# Reading a Binder Interface on a Transposase

The target is a transposase, an enzyme of the family that moves DNA segments, and the chain shown may be only one of its domains. The binder is a small protein of 93 residues built from helices.

Target sequence: MPPRNEALPTVMRRLAAGKMLMEGASVSDVAAQLHISENTVRKYRALMNEGGLESLRQMSVGGRSSVLDEAAMEWIAAALRGPASIHGFPSDAWTSNRLRELIRSRFGVSYSRVYTWQIATNLGLGHRLTKSRK

Starting binder sequence: SEAEELLAGLSEEELAEVKALFQRAYDVFIASKSRGSLSEEEKAEAKSLFEQISDRAGDDSLSILFQAFEFPSDEEKEFFLRMFDEVWFEDED

This is the structural model for those sequences.
Amino acid sequence: MPPRNEALPTVMRRLAAGKMLMEGASVSDVAAQLHISENTVRKYRALMNEGGLESLRQMSVGGRSSVLDEAAMEWIAAALRGPASIHGFPSDAWTSNRLRELIRSRFGVSYSRVYTWQIATNLGLGHRLTKSRK
Amino acid sequence: SEAEELLAGLSEEELAEVKALFQRAYDVFIASKSRGSLSEEEKAEAKSLFEQISDRAGDDSLSILFQAFEFPSDEEKEFFLRMFDEVWFEDED
Repeated sequence: MPPRNEALPTVMRRLAAGKMLMEGASVSDVAAQLHISENTVRKYRALMNEGGLESLRQMSVGGRSSVLDEAAMEWIAAALRGPASIHGFPSDAWTSNRLRELIRSRFGVSYSRVYTWQIATNLGLGHRLTKSRK
Repeated sequence: SEAEELLAGLSEEELAEVKALFQRAYDVFIASKSRGSLSEEEKAEAKSLFEQISDRAGDDSLSILFQAFEFPSDEEKEFFLRMFDEVWFEDED
């Protein structure tokens, strides 16, 4: 049972920072409210830009979830070049949401839609994603 | 850099055009910053601008422009990315 109020666990503070940043709070406001340095908030923001709130949560397990290596990127590229239905989706089209779920199911990490879309575009495969659900 | 390599496929004129479109979309988002959300008119305008970039240069170039754009502050970058998420992916919410 987690402690109710002695101090926020580091993970809870990171998630609170991430949520405030998603809502548009400044680095200085987040730092002041959560009693952490601005440098720490900037680090959390960078992780948020890469993988959303989940990357902040997974950071507490050694940061392993924040990195997809070259082999993972090649696997993702191969998946995007083929139909989404091979991977259990109900149609052949890819979306950022489907790619996000693919990455989560295969690699155990959850990213924002924007970061997931940037993964695809950095691979030269942004044209494989539709903007809307089917 | 990788950003420069991806954008290198554009003519000088095409690059200037997509940069101008991106700047206009940025200006739409920044005008909405004090409210923290976009009006329906602002959403339609920004979506149209991003679609024009994508039609001319593809989603890869649009994504690189996000990565290369020099935002005045980290707060403005995060606001811009959140507003883009609301406009580009058309959630059911």

Every structure and every outcome below is a computer model's view of the interface, not a laboratory finding.

The site centers on the target's Trp117, a broad aromatic side chain on a helix that also carries Arg113, Val114, Gln118 and Thr121. To one side lies the stretch Thr95 to Asn97; to the other, the turn around Gly124 and Gly126. The target's chain ends in a basic run, Lys131 to Lys134. In the starting design, the binder's helix 4 places Leu62, Ser63 and Phe66 against Trp117, while helix 5 adds Phe84 and Phe89. Asp85, also on helix 5, forms a salt bridge with the target's Arg113.

Each question compares a variant with the working design, meaning the best design so far.

## The far end of helix 5

Glu90 sits near the end of the binder's helix 5. If we swap in the p.Glu90Ala variant, does the binder hold onto the target any differently?

Prediction: Yes, it holds on better, and the swap joins the working design. Glu90 only grazes the target's Ser132, and Ala90 has no steady contact. The pose shifts: Phe89 gains a backbone hydrogen bond to Arg113 and Asp93 a salt bridge with it, while Asp85 loses its backbone hydrogen bond there. Little is given up at position 90 itself, but the contacts don't show why the shift follows.

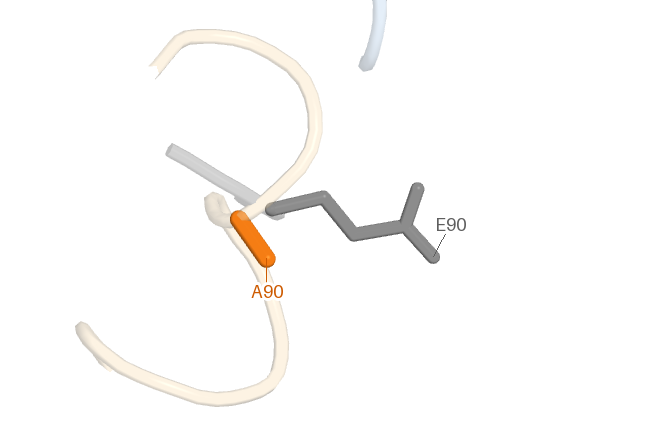
Close-up of p.Glu90Ala, with the old side chain gray and the new one orange; target residues are blue in these views, but none is close enough to be drawn here. Each close-up shows one of several predicted models, with close polar atoms joined by dashes; some don't hold up in repeat predictions, and the text doesn't count them.

## Helices 4 and 5 around Trp117

Ser63 is on helix 4 and Phe84 on helix 5. Is binding gained or reduced with p.Ser63Gly/p.Phe84Tyr?

Prediction: Reduced, and by a lot; the working design keeps Ser63 and Phe84. Ser63 rests on the target's Trp117 and Thr121 and hydrogen-bonds to Thr121, while Phe84 lies against Val114 and Trp117. The model can't place the variant reliably, so its new contacts can't be read. Glycine has no side chain to make Ser63's contacts, which may contribute, but the two swaps are not separated.

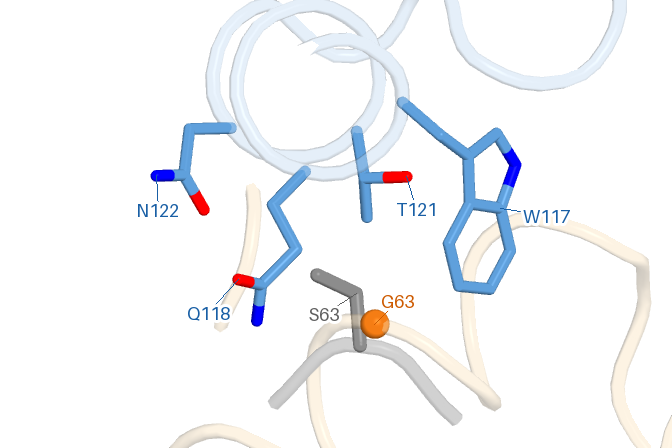
Close-up of p.Ser63Gly, with the target's Trp117, Gln118, Thr121 and Asn122.

Leu62 is the neighbor of Ser63 on helix 4. Does p.Leu62Arg sacrifice binding strength?

Prediction: Yes, a great deal of strength is sacrificed, and Leu62 stays. Leu62 packs against the target's Trp117. With arginine there, the model finds no placement it trusts. A likely reason is that a charged side chain is a poor replacement for a greasy one against an aromatic surface.

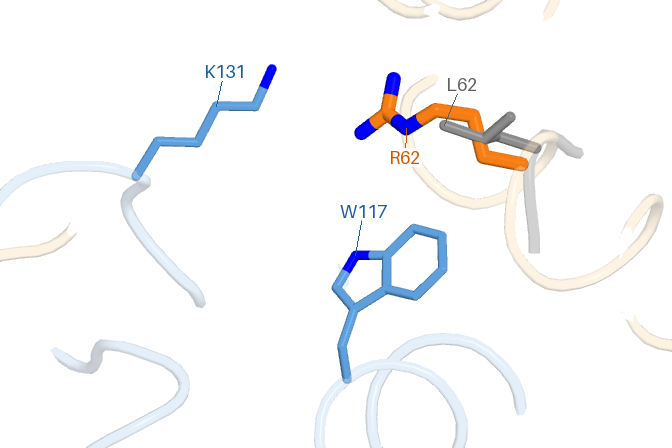
Close-up of p.Leu62Arg, laid onto the earlier design's pose, with the target's Trp117 and Lys131.

## Residue 92 and the Thr95 to Asn97 stretch

Glu92 lies at the end of helix 5. If we swap in the p.Glu92Pro variant, does the binder hold onto the target any differently?

Prediction: Yes, it loses hold, so Glu92 stays. The glutamate packs on the target's Thr95, Ser96 and Asn97, and its side chain hydrogen-bonds to both the backbone and the side chains of Ser96 and Asn97. Pro92 has no steady contact, the pose shifts, and Asp93 loses its salt bridge with Arg113. Proline's side chain cannot hydrogen-bond, which plausibly explains much of the loss.

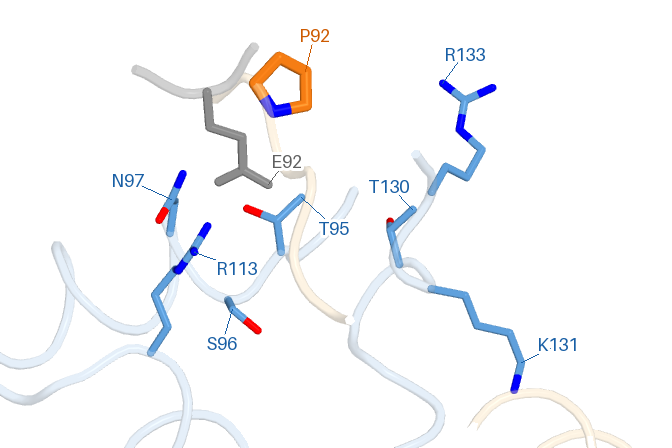
Close-up of p.Glu92Pro, with the target's Thr95, Ser96, Asn97, Arg113, Thr130, Lys131 and Arg133.

Position 92 returns, now paired with Lys77 from earlier in helix 5. Is binding gained or reduced with p.Lys77Met/p.Glu92Tyr?

Prediction: Reduced, by a wide margin; neither swap is kept. Lys77 has no steady contact to lose, whereas Glu92 has the hydrogen bonds just described. The variant's own contacts can't be read with confidence. Tyrosine lacks glutamate's negative charge, so position 92 is the likelier source of trouble, though the pair leaves this unproven.

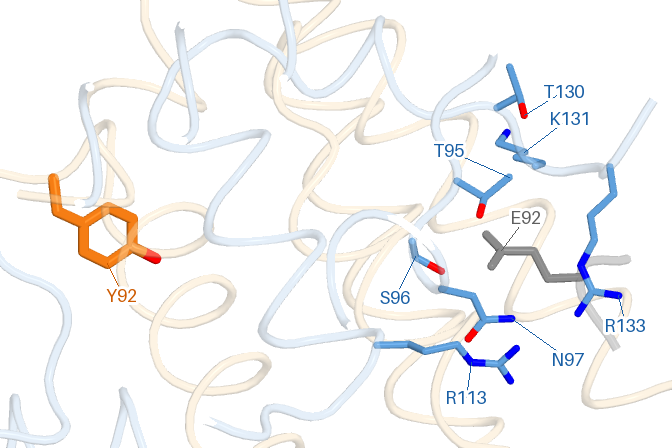
Close-up of p.Glu92Tyr, laid onto the earlier design's pose, with the target's Thr95, Ser96, Asn97, Arg113, Thr130, Lys131 and Arg133.

## The loop before helix 4 and the outer edges

Asp59 is in the loop leading into helix 4, and Asp74 is on helix 5. Does p.Asp59Thr/p.Asp74Tyr sacrifice binding strength?

Prediction: No, strength improves, and both swaps are carried forward. Asp59 packs on the target's Trp117; Thr59 hydrogen-bonds to Trp117 and packs on Gly126. Asp74 has no steady contact, while Tyr74 reaches Asn49. The pose shifts, and Gln67 gains packing on Gln118. Tyrosine's larger surface may help at the edge, but the credit can't be divided between the swaps.

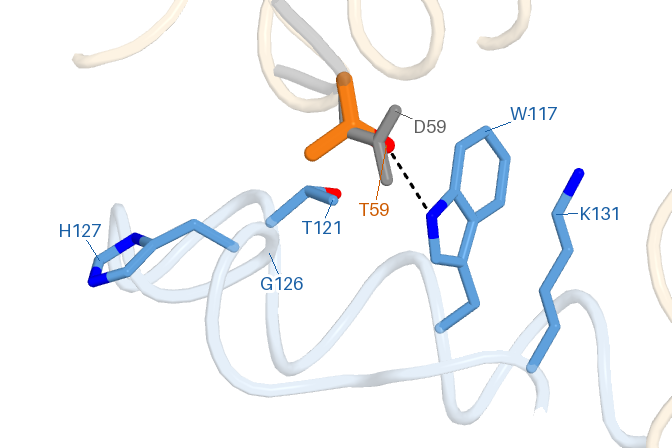
Close-up of p.Asp59Thr, with the target's Trp117, Thr121, Gly126, His127 and Lys131.

Glu2 sits on helix 1. If we swap in the p.Glu2Asn variant, does the binder hold onto the target any differently?

Prediction: Not really; it holds about as before, and the working design keeps Glu2. Both side chains only brush the target's Asn122. Leu81 gains packing on Val114, without a clear predicted benefit. A residue this marginal probably has little influence.

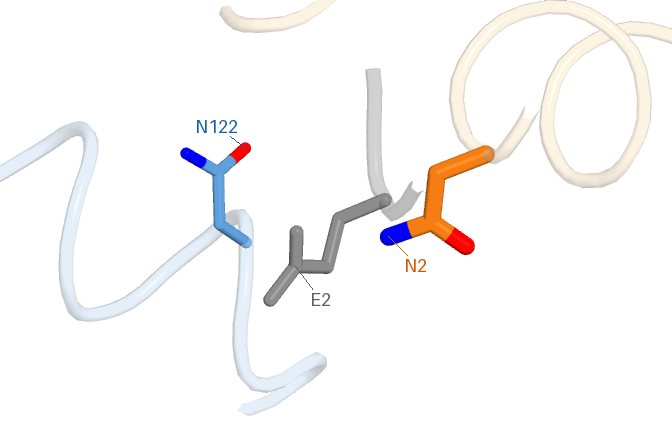
Close-up of p.Glu2Asn, with the target's Asn122.

## From Phe89 to helix 3

Phe89 is on helix 5. Is binding gained or reduced with p.Phe89Arg?

Prediction: Reduced, and severely; Phe89 stays. It packs on four target residues: Ser96, Arg113, Val114 and Trp117. The model has no trusted placement for the arginine variant. The swap replaces an aromatic ring with a positive charge beside the target's own Arg113, and like charges repel, which is a plausible cause.

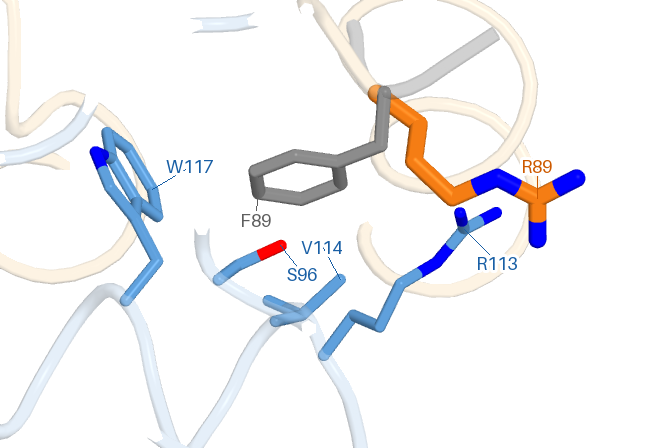
Close-up of p.Phe89Arg, laid onto the earlier design's pose, with the target's Ser96, Arg113, Val114 and Trp117.

Ser54 is on helix 3. Does p.Ser54Glu sacrifice binding strength?

Prediction: No, strength improves, and Glu54 enters the working design. Ser54 has no steady contact, and Glu54 merely skims the target's Trp117. Elsewhere, Phe66 gains packing on Val114 and Asp60 loses packing on Gly124. These small changes don't fully explain the result; a new negative charge may suit a target whose tail is basic, but no salt bridge appears here.

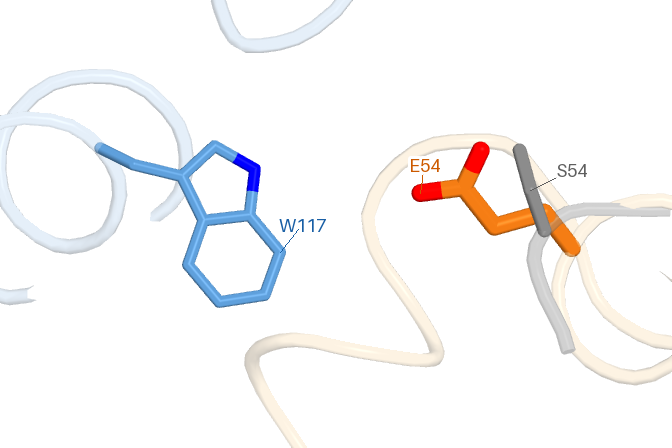
Close-up of p.Ser54Glu, with the target's Trp117.

## Helices 4 and 5 changed together

Asp60 and Gln67 are on helix 4, Leu81 and Phe89 on helix 5. If we swap in the p.Asp60Thr/p.Gln67Phe/p.Leu81Gln/p.Phe89Tyr variant, does the binder hold onto the target any differently?

Prediction: Yes, it loses hold badly, and all four swaps are dropped. In the working design, Asp60 packs on the target's Thr121, Gln67 packs on Gln118 and hydrogen-bonds to Asn122, Leu81 packs on Val114, and Phe89 keeps its broad contact. None of the replacements is placed reliably. Four contacting side chains change at once, so no single one can be blamed.

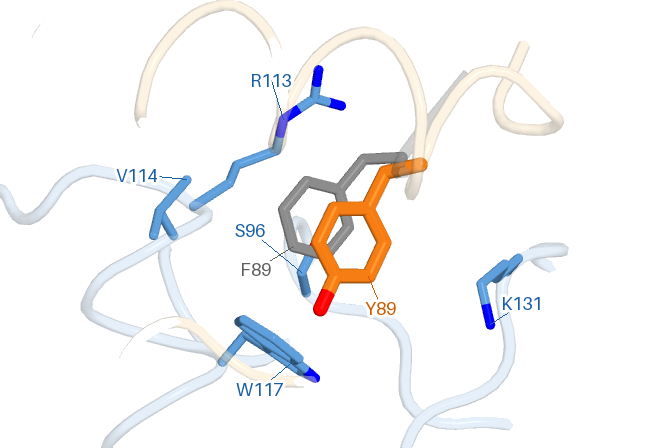
Close-up of p.Phe89Tyr, laid onto the earlier design's pose, with the target's Ser96, Arg113, Val114, Trp117 and Lys131.

Glu2 and Leu62 are both revisited. Is binding gained or reduced with p.Glu2Leu/p.Leu62Ile?

Prediction: Reduced, so both original residues stay. Leu2 loses the faint touch on the target's Asn122, while Ile62 still packs on Trp117. Glu54 gains a salt bridge with Lys131, Asp60 packs on Gly124 and Asp85 on Val114, but Gln67 loses Gln118 and Glu92 loses a hydrogen bond to Ser96. With gains and losses mixed, the contacts don't settle the cause.

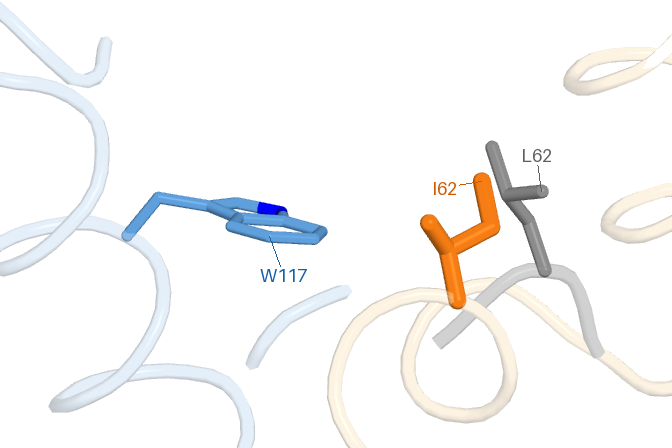
Close-up of p.Leu62Ile, with the target's Trp117.

## The acidic end of the binder

Position 92 is tested again. Does p.Glu92Asp sacrifice binding strength?

Prediction: Yes, much strength is sacrificed, and Glu92 stays. In the working design it packs on the target's Thr95, Ser96 and Lys131, and its side chain hydrogen-bonds to Ser96 and Asn97. Its backbone also bonds to Lys131 and Arg133. Asp92 keeps only a hydrogen bond to Ser96's backbone, and Asp93 loses its salt bridge with Arg113. The charge is unchanged, so aspartate's shorter reach is the likely problem.

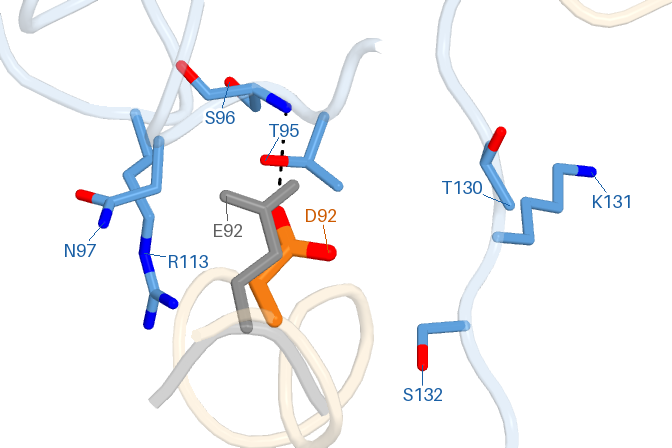
Close-up of p.Glu92Asp, with the target's Thr95, Ser96, Asn97, Arg113, Thr130, Lys131 and Ser132.

Asp91 is the residue just before. If we swap in the p.Asp91Tyr variant, does the binder hold onto the target any differently?

Prediction: Yes, it loses much of its hold, and Asp91 stays. Asp91 packs on the target's Lys131; Tyr91 only skirts Arg133 and Lys134. Glu54 gains a salt bridge with Lys131, but Phe66 loses Val114 and Glu92 loses hydrogen bonds to Ser96 and Asn97's backbone. Removing a negative charge beside a basic tail is a plausible cause.

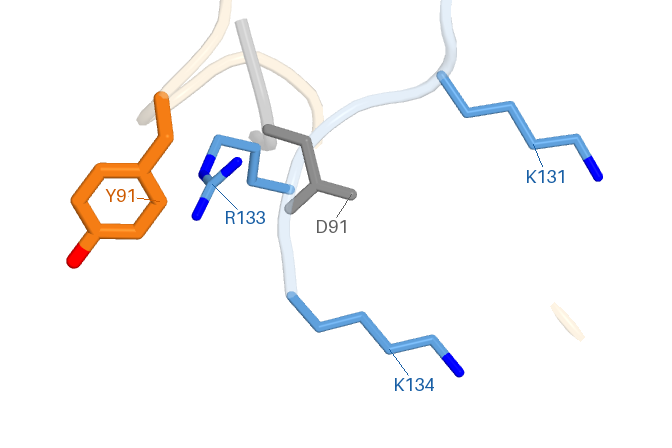
Close-up of p.Asp91Tyr, with the target's Lys131, Arg133 and Lys134.

Asp85 is on helix 5, and Asp93 is in the loop at the chain's end. Is binding gained or reduced with p.Asp85Tyr/p.Asp93Tyr?

Prediction: Reduced, and heavily; both aspartates stay. Each forms a salt bridge with the target's Arg113. Tyrosine carries no negative charge to replace either one, a likely reason for the loss, although the new contacts can't be read and the swaps aren't tested apart.

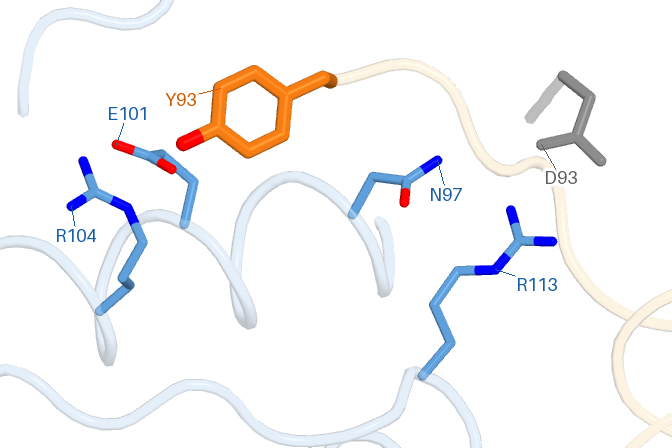
Close-up of p.Asp93Tyr, laid onto the earlier design's pose, with the target's Asn97, Glu101, Arg104 and Arg113.

## Across the helices and back to Asp60

Glu2 is on helix 1, Glu14 on helix 2, Phe66 on helix 4 and Leu81 on helix 5. Does p.Glu2Pro/p.Glu14Leu/p.Phe66Met/p.Leu81Glu sacrifice binding strength?

Prediction: No, strength improves, and all four swaps are carried forward. Pro2 still only brushes the target's Asn122, and position 14 has no steady contact either way. Met66 keeps Trp117 but loses Val114, while Glu81 still packs on Val114. Glu54 gains a salt bridge with Lys131, and Asp60 regains Gly124. That opposite-charge pairing may help, but no one swap can claim the gain.

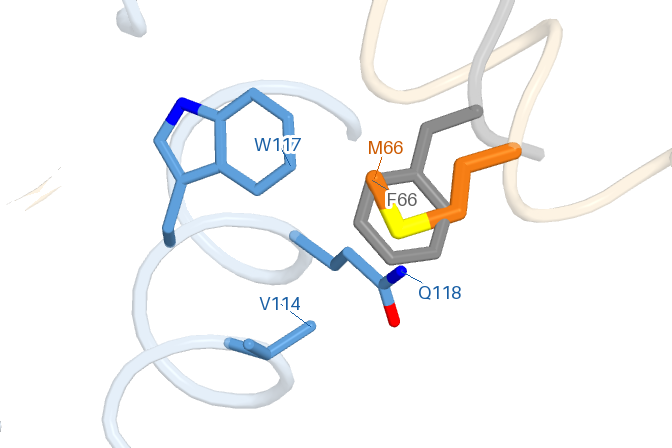
Close-up of p.Phe66Met, with the target's Val114, Trp117 and Gln118.

Asp60 opens helix 4. If we swap in the p.Asp60Glu variant, does the binder hold onto the target any differently?

Prediction: Not really; the hold is about the same, and Asp60 stays. Both side chains pack on the target's Thr121 and hydrogen-bond to Gly126's backbone. Glu60 loses Gly124, Thr59 loses His127, and Trp88 loses Trp117. Keeping the acid group probably preserves what matters most here.

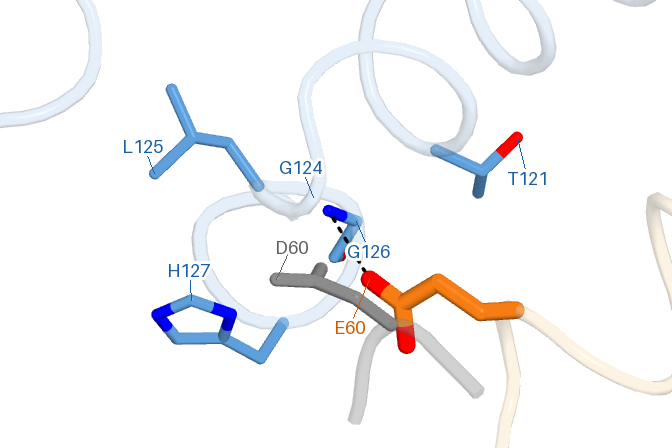
Close-up of p.Asp60Glu, with the target's Thr121, Gly124, Leu125, Gly126 and His127.

## The final design

The best design overall is the working design before that last swap. It carries p.Glu2Pro/p.Glu14Leu/p.Ser54Glu/p.Asp59Thr/p.Phe66Met/p.Asp74Tyr/p.Leu81Glu/p.Glu90Ala, and its binding is predicted to be far better than the starting design's.

Final binder sequence: SPAEELLAGLSEELLAEVKALFQRAYDVFIASKSRGSLSEEEKAEAKSLFEQIEDRAGTDSLSILMQAFEFPSYEEKEFFERMFDEVWFADED

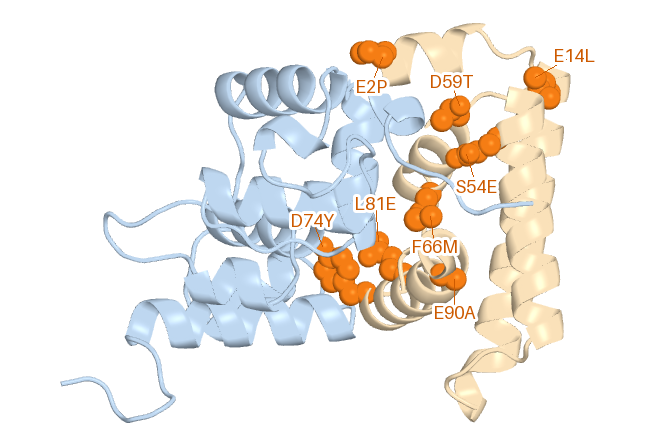
The whole final complex, with the target pale blue, the binder pale orange, and the side chains that differ from the start shown as orange spheres.

## What this target wants from a binder

The predictions favor a greasy, partly aromatic surface over the target's Trp117. In the final design, Leu62, Met66, Phe84, Trp88 and Phe89 all pack there. Arginine is strongly disfavored at 62 and 89, each tested alone. Isoleucine at 62 and tyrosine at 84 or 89 appear only in weaker combinations, so doubt remains about each.

Around that center, the predictions favor side chains that hydrogen-bond. Ser63 meets Thr121, Gln67 meets Asn122, and an acid at 60 meets Gly126's backbone, with aspartate and glutamate faring about equally. Position 92 is more exacting: glutamate is favored, while proline and the shorter aspartate each do worse alone.

The target's basic residues favor acids. Asp85 and Asp93 pair with Arg113, Glu54 with Lys131 and Asp55 with Lys134; Asp91 also appears valuable. Yet not every acid matters, since Glu90 gives way to alanine with a predicted gain. What to avoid is placing positive charge against Trp117, or trading away an acid that has a clear partner. Edge positions such as 2 look more forgiving, though what each contributes within a combination remains open.